The target is a cyclic phosphodiesterase from Sphaeropleales.

Target sequence: MTENYSIWIKPSGYKYNKLQQEIATQAKEYGAPLFEPHVTLLPDIQGDEEQIIATMQQLAQETKKFRINFLNVVQGSSFHKCVYILVAKEQAIMAAGAAAQQAFGKAPADYMPHLSLLYADVDDTACTASQQAAVQRLYGEGSDYKTLLTDNGFVAEAISLWYTPVEDRSLASWKQVAECPLS

Starting binder sequence: VDEQAEESEERLRQFRLLQQMLQQVERERRNDDRDDGDGGGGSKEARYLLEQLNELAKRIQKNFYSGDSDFF

Predicted starting complex, target first:
């Protein structure tokens, strides 16, 4: 069975649109797949979908809404972490990640919250160029003052369950299957 | 000595510094938008601060985000 689920936290409103636009710009420039802007709360969940949804609903009931703060755009070295925004490791998001690990019976692991902007296998020069361009579009000259420069984060208001088979690098099979408001 | 508490405090200090620098970038860009007498001074300072923010984020990534978790 190759079923693989992830729990995501998505921005909403203007923040969703701004970050989706950046993802789309990166995807067009590098021939990379589109995906929705999100911070992964817990990846690599297997099991019966209905049971996973029920567990996520209980997790959501036990988790108050919280603030997610961004740091800045950085680059990585893997397909799923090529160019991304670091999320500050603050008490609320780290506790939510640990609660998600516990709810799904995962061994405790170091949670590295982030928001990806580009999924690609590109060389380091291209990755650096993408990172620098994202910094300029999101924070630099000509950026909208009502976006990341003046409010560098968003409030987590819901969690969503996504079917995310890792082998599908086109992301065509990736889809949201449920969403639960936080308390 | 509680190493976890010291690392958490240093991480929060670096986050607060980054937030303060973002606020300064906004102030410098607002000063440039209102600038009738200092051509480009605020804009140059905002660009410099953005470069410093980029370097700070790279240090934070190296120091506190070095685990290799394969998730998305």
């Amino acid at each position: 069975m190759t079923e693989n689920y992830s729990i995501w936290i998505k921005p909403s409103g203007y923040k969703y649109n701004k970050l989706q636009q950046e993802i789309a710009t990166q995807a067009k420039e590098y021939g990379a797949p589109l995906f929705e802007p999100h911070v992964t709360l817990l990846p690599d969940i297997q099991g019966d979908e209905e049971q996973i949804i029920a567990t996520m609903q209980q997790l959501a009931q036990e988790t108050k809404k919280f603030r997610i703060n961004f740091l800045n755009v950085v680059q990585g070295s893997s397909f799923h972490k090529c160019v991304y925004i670091l999320v500050a490791k603050e008490q609320a998001i780290m506790a939510a990640g640990a609660a998600a690990q516990q709810a799904f019976g995962k061994a405790p692991a170091d949670y590295m919250p982030h928001l990806s902007l580009l999924y690609a296998d590109v060389d380091d020069t291209a990755c650096t160029a993408s990172q620098q361009a994202a910094v300029q579009r999101l924070y630099g000259e000509g950026s909208d003052y009502k976006t990341l420069l003046t409010d560098n984060g968003f409030v987590a208001e819901a969690i969503s369950l996504w079917y995310t088979p890792v082998e599908d690098r086109s992301l065509a099979s990736w889809k949201q299957v449920a969403e639960c408001p936080l308390s | 000595v509680d190493e976890q508490a010291e690392e958490s405090e240093e991480r929060l200090r670096q986050f607060r510094l980054l937030q303060q620098m973002l606020q300064q970038v906004e102030r410098e860009r607002r000063n440039d938008d209102r600038d009738d007498g200092d051509g480009g001074g605020g804009s140059k300072e905002a660009r410099y601060l953005l470069e410093q923010l980029n370097e700070l984020a790279k240090r934070i990534q190296k120091n506190f985000y070095s685990g290799d978790s394969d998730f998305f």

Every structure and outcome here is a computed prediction, untested by experiment.

We begin with L22I, in the binder's first helix, where the leucine rests against the target's Y139 and N152. Introduce L22I and what you get is a predicted decline in binding. The model cannot place this mutant reliably, so we have no new contacts to read. Isoleucine branches closer to the backbone, which may spoil the fit. The starting design remains our template, the best design so far and the one we mutate.

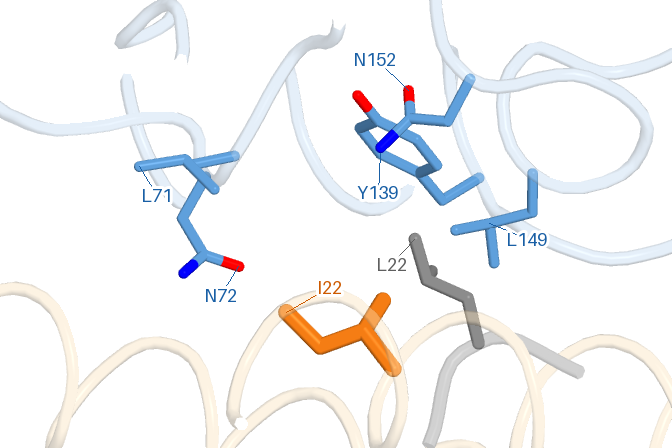
L22I near the target's Y139 and N152, with the old side chain gray, the new one orange and target residues blue. These views use one predicted model apiece and draw its polar contacts as dashes; the text follows the consensus of the predictions, so the two can differ.

Now Q61I, in the second helix. The glutamine lies against the target's V74 and L86 and hydrogen-bonds to Y84 and the backbone of Q75. Compared with the template, Q61I is predicted to reduce affinity. No dependable pose emerges, but isoleucine cannot make those hydrogen bonds, a likely cost. We drop it.

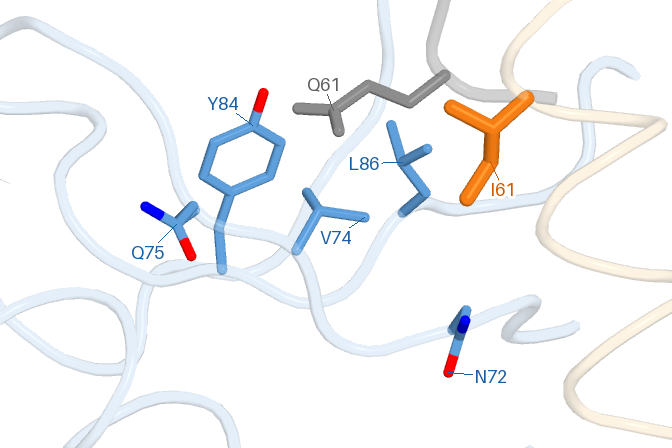
Q61I with the target's V74, Q75, Y84 and L86.

On the same helix, L53K replaces a leucine that only grazes the target's N72. Once it is made, the binder is expected to grip about as tightly as the template. The lysine brushes the target's L71, Y139 and N152, and the pose shifts: binder R16 gains a salt bridge to target E90, while R11, F15 and L18 on the first helix give up packing. These changes may cancel out, and we keep the template.

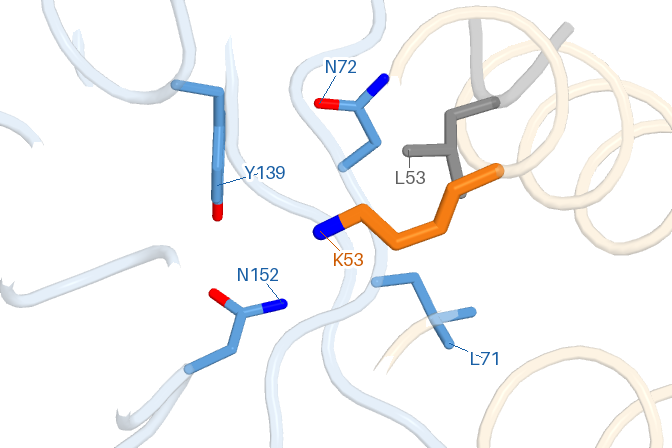
L53K with the target's L71, N72, Y139 and N152.

Q61M returns to the glutamine that bonds to the target's Q75 and Y84. The computed outcome is a less stable complex, with no trustworthy pose. Methionine is flexible and close to glutamine in size, so the missing amide looks a better explanation than shape alone. Q61 stays.

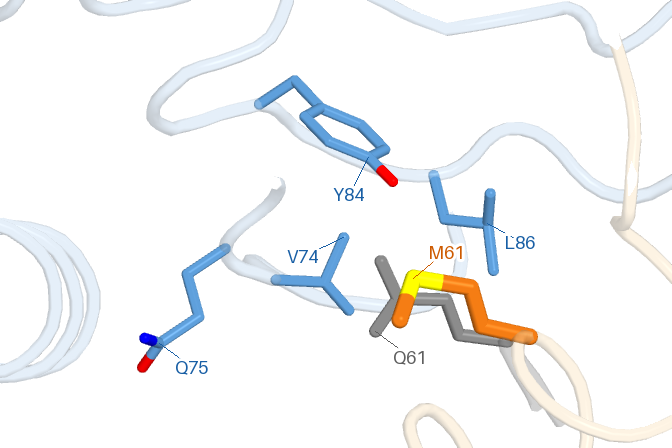
Q61M with the target's V74, Q75, Y84 and L86.

Next is R29L, in the first helix. The arginine hydrogen-bonds to the target's S143 and Y145 and leans on Y145 and L149. For this mutant the prediction is an affinity loss. Its placement is uncertain, though leucine presumably lacks the reach and polar tip that this patch uses. We leave it behind.

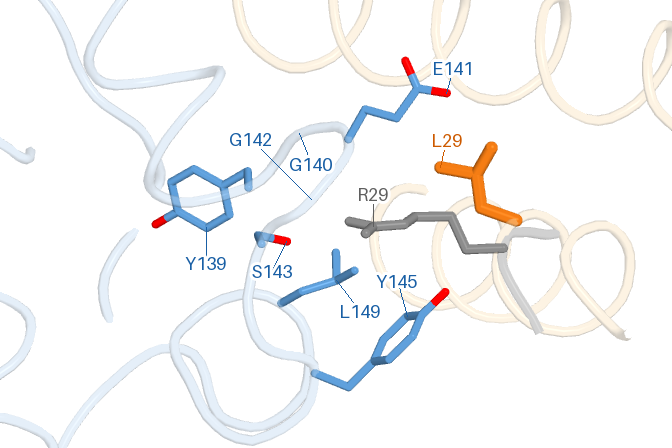
R29L, laid onto the earlier design's pose, near the target's S143, Y145 and L149.

With A57L we enlarge a second-helix alanine that sits against the target's N72. The A57L form is predicted to grip less tightly. The model settles on no clear arrangement, and there may simply be too little room for leucine. The template is unchanged.

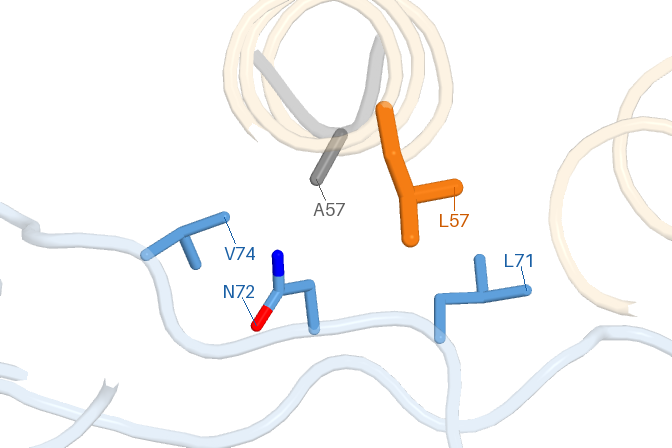
A57L, laid onto the earlier design's pose, beside the target's L71, N72 and V74.

Now take E26L, R29I and S66H together. Binder E26 contacts the target's T150, R29 bonds to S143 and Y145, and S66, in the tail after the second helix, skims M112. Introduce these and you get a predicted decline in binding, without a reliable pose. Losing the arginine again could contribute, but we cannot separate the mutations, and we keep none.

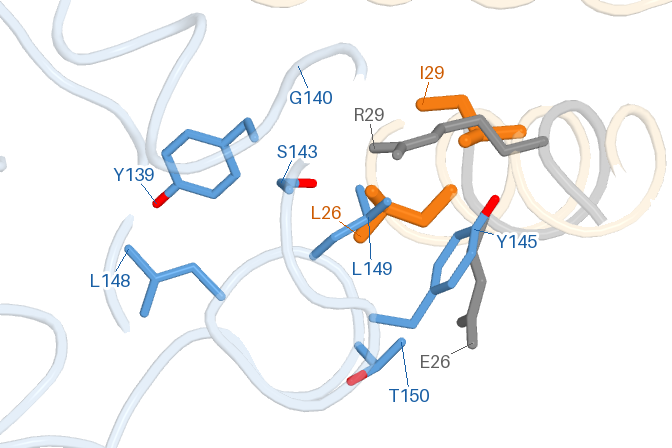
R29I and E26L, laid onto the earlier design's pose, near the target's S143, Y145, L149 and T150.

The next mutant combines L53M, N54T and G67E. On the second helix, L53 grazes the target's N72 and N54 hydrogen-bonds to Q131. In the tail, G67 just reaches the target's K81 and M112. Compared with the template, this set is predicted to enhance affinity greatly. Binder M53 now makes a backbone hydrogen bond to target N72, T54 lightly touches N72, Q131 and V135, and E67 brushes S77. Elsewhere, binder L22 picks up target L149, and Y65 loses target L71. The second helix may sit better against N72, but these modest changes hardly explain so large a gain, and no single mutation can take the credit. All three enter the new template.

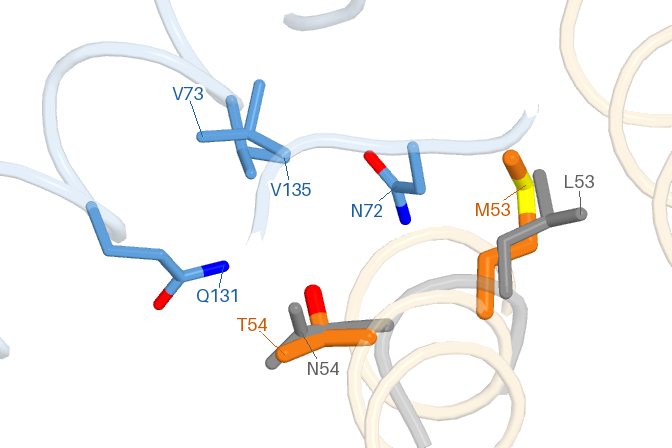
N54T and L53M with the target's N72, V73, Q131 and V135.

D33H lies in the loop between the helices, where the aspartate has only a glancing contact with the target's Y145. Once it is made, the binder should grip about as tightly as the template, by prediction. The histidine finds no lasting partner, and a few hydrogen bonds come and go elsewhere. This position probably contributes little, so the template stands.

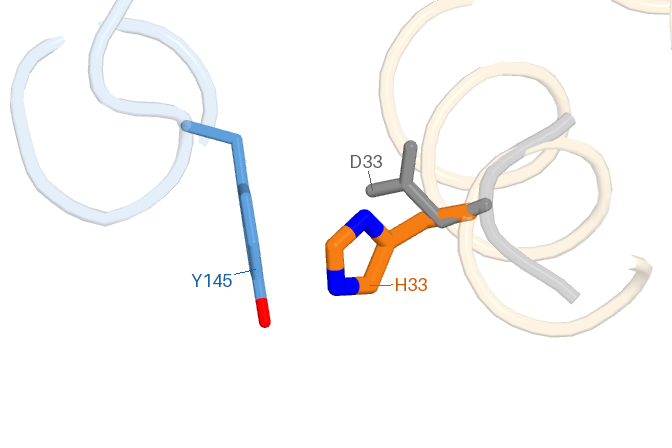
D33H near the target's Y145.

Consider F15M, E26A and A57N together. Binder F15 nestles against the target's L71, A88 and K89, E26 against L149 and T150, and A57 against N72. The computed outcome is a strongly destabilized complex, with no credible pose. Less packing from the first helix and crowding at position 57 are both plausible, and we cannot choose between them. We discard the set.

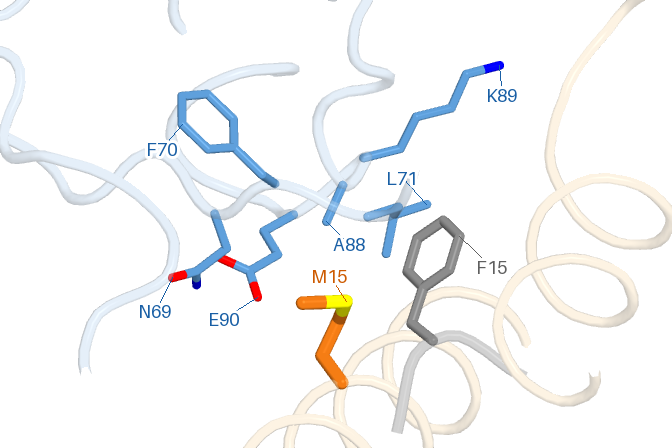
F15M near the target's L71, A88 and K89.

L50K changes a second-helix leucine that covers the target's V135 and Y139. Here the prediction is an affinity loss. The lysine does form a salt bridge with the target's E141, and the first helix trades contacts, with binder L12 and R16 engaging as R11, F15 and L18 lose packing. The new charge pair apparently fails to repay the lost hydrophobic contact, so L50 stays.

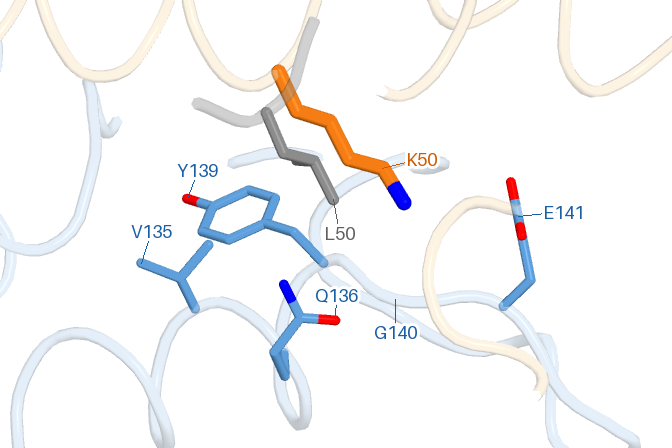
L50K with the target's V135, Y139 and E141.

A57K takes us back to the alanine facing the target's N72. This form of the binder is expected to grip far less tightly. We get no convincing pose, but a long, charged side chain would be hard to accommodate if the helix lies close to the target here. We keep alanine.

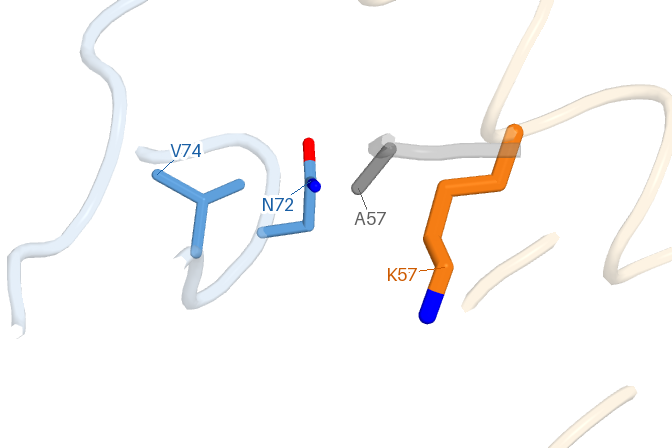
A57K beside the target's N72 and V74.

Now F15V, Y65M and D70L arrive together. Binder F15 contacts the target's L71, A88 and K89. Y65 lies against the target's L86, K89 and M112 and hydrogen-bonds to the backbone of V87 and K89, while D70 skims P43 and K81. Introduce all three and you get a steep predicted decline in binding, with placement unresolved. Removing two well-packed aromatic rings is a reasonable suspect, though neither is tested alone. None carries forward.

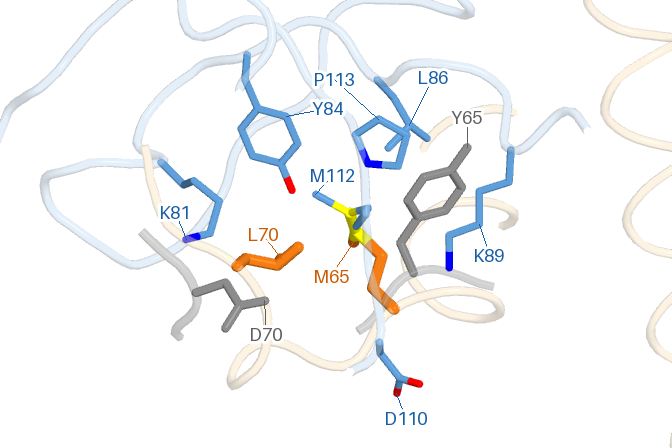
Y65M and D70L near the target's K81, L86, K89 and M112.

A57I puts a branched side chain in place of the methyl group touching the target's N72. Compared with the template, it is predicted to reduce affinity sharply, and again no firm pose appears. Leucine, lysine and isoleucine all fare worse here, as does the set containing asparagine, which points to size as the shared problem. The template holds.

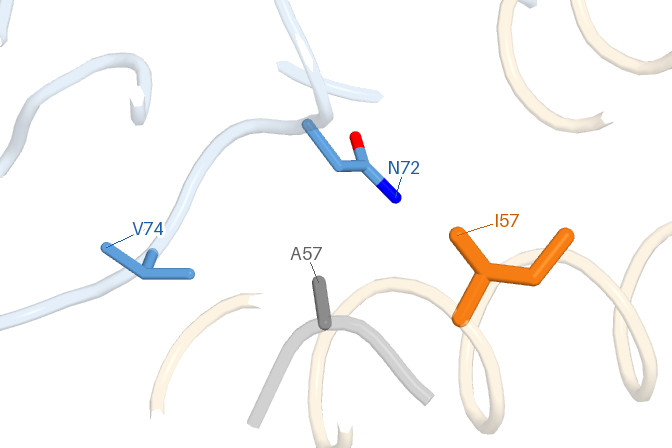
A57I, laid onto the earlier design's pose, beside the target's N72 and V74.

F72Y alters the binder's C-terminal residue. The phenylalanine sits among the target's H80, T164, V166 and W174, with a backbone hydrogen bond to T40. Once F72Y is made, the modelled grip is about as tight as the template's. Tyrosine keeps most of those contacts, adds packing on the target's P43 and D44, and hydrogen-bonds to D44. The site seems to tolerate the hydroxyl without rewarding it, and we do not adopt it.

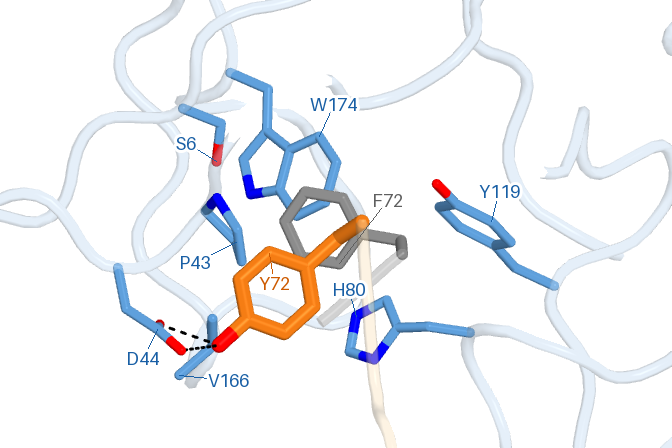
F72Y with the target's P43, D44, H80, V166 and W174.

F72R replaces that same ring, beside the target's H80, V166 and W174, with arginine. The computed outcome is a more stable complex. Arginine still lies against those residues, forms a salt bridge with target D44, and shifts its backbone hydrogen bonding from T40 to H38 and Y119. Since tyrosine's neutral bond to D44 brings no clear benefit, the charge may be what helps. On the first helix, binder R16, Q19 and Q23 gain polar contacts as R11, F15 and L18 lose packing, but a similar exchange accompanies L53K and L50K without a predicted gain. F72R joins the template.

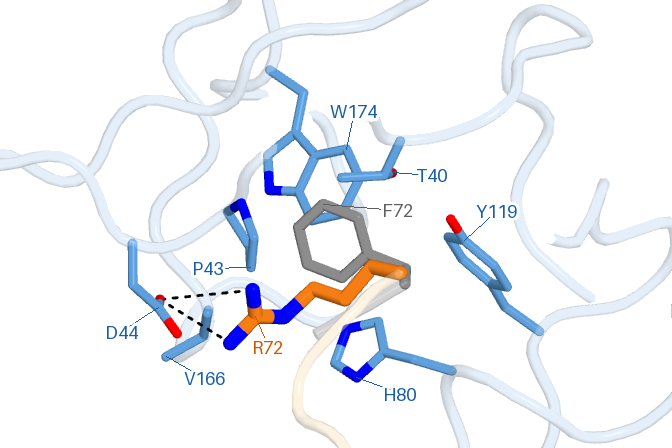
F72R with the target's D44, H80, Y119, V166 and W174.

We revisit D33H on this template, where the loop aspartate has no persistent target contact. The prediction is affinity parity. Histidine makes no steady contact either, which again suggests a position outside the working interface. We retain D33.

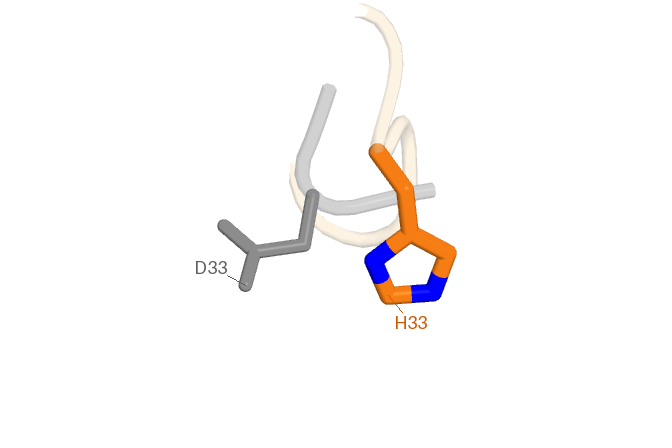
D33H, with no target residue close enough to be drawn.

Then we have F15L, Q61A and R72H together. Binder F15 rests on target L71, Q61 bonds to target Q75 and Y84, and R72 pairs with target D44. This form is predicted to grip far less tightly, and the model cannot position it with confidence. It gives up a ring, an amide and a dependable positive charge at once, so any of them could matter. We reject the set.

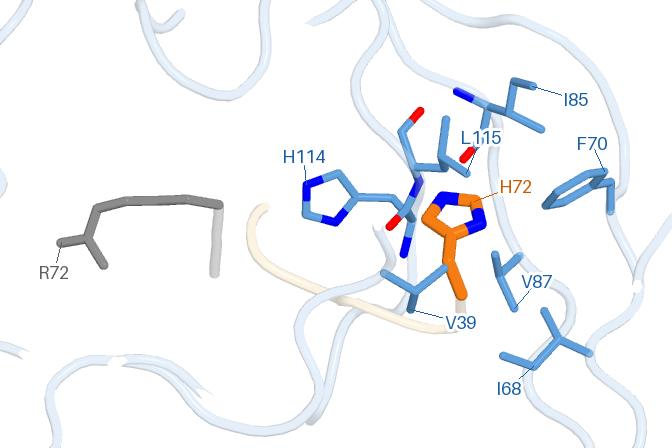
R72H, laid onto the earlier design's pose, with the target's V39, V87, H114 and L115.

The best design overall is therefore the template carrying L53M, N54T, G67E and F72R. Its predicted binding is far better than the starting design's, and its interface is modelled with confidence.

Final binder sequence: VDEQAEESEERLRQFRLLQQMLQQVERERRNDDRDDGDGGGGSKEARYLLEQMTELAKRIQKNFYSEDSDFR

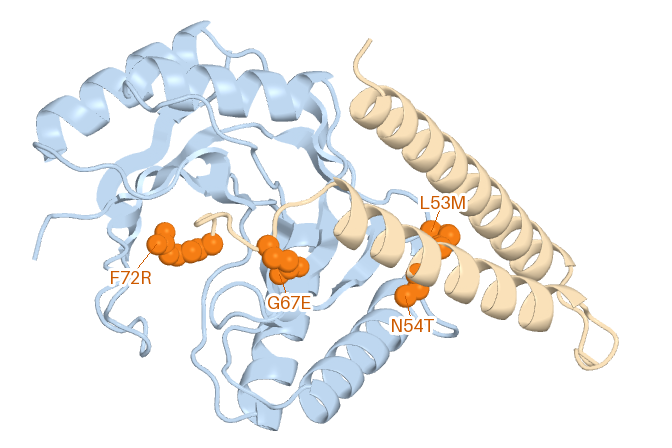
The whole final complex, with the target pale blue, the binder pale orange and side chains that differ from the start shown as orange spheres.

So what does this target want? Along the binder's second helix, the predictions favor hydrophobic L50 over the target's V135 and Y139, a small A57 against N72, and Q61 with its amide bonded to Q75 and Y84. They favor M53, T54 and E67 as a group. In the final model, T54 hydrogen-bonds to target N72, and E67 to target Y84.

In the tail, they favor arginine at position 72, long enough to lie against the target's H80, V166 and W174 and charged to pair with D44. Aromatic Y65 and F71 are also well embedded, though neither is tested alone.

On the first helix, contacts vary more. The final model has binder L12 and F15 on target L71, R16 paired with target E90, and L22 on target L149. Leucine is preferred to isoleucine at position 22. Arginine is preferred to leucine at 29, though that evidence comes from the starting design, and in the final model it is binder R30 that rests on target Y145.

The predictions argue against bulk at 57, hydrophobic replacements for Q61 or R29, and lysine at 50, even when it gains a salt bridge. They also counsel caution about giving up the rings at 15 and 65, although those are only ever replaced alongside other mutations.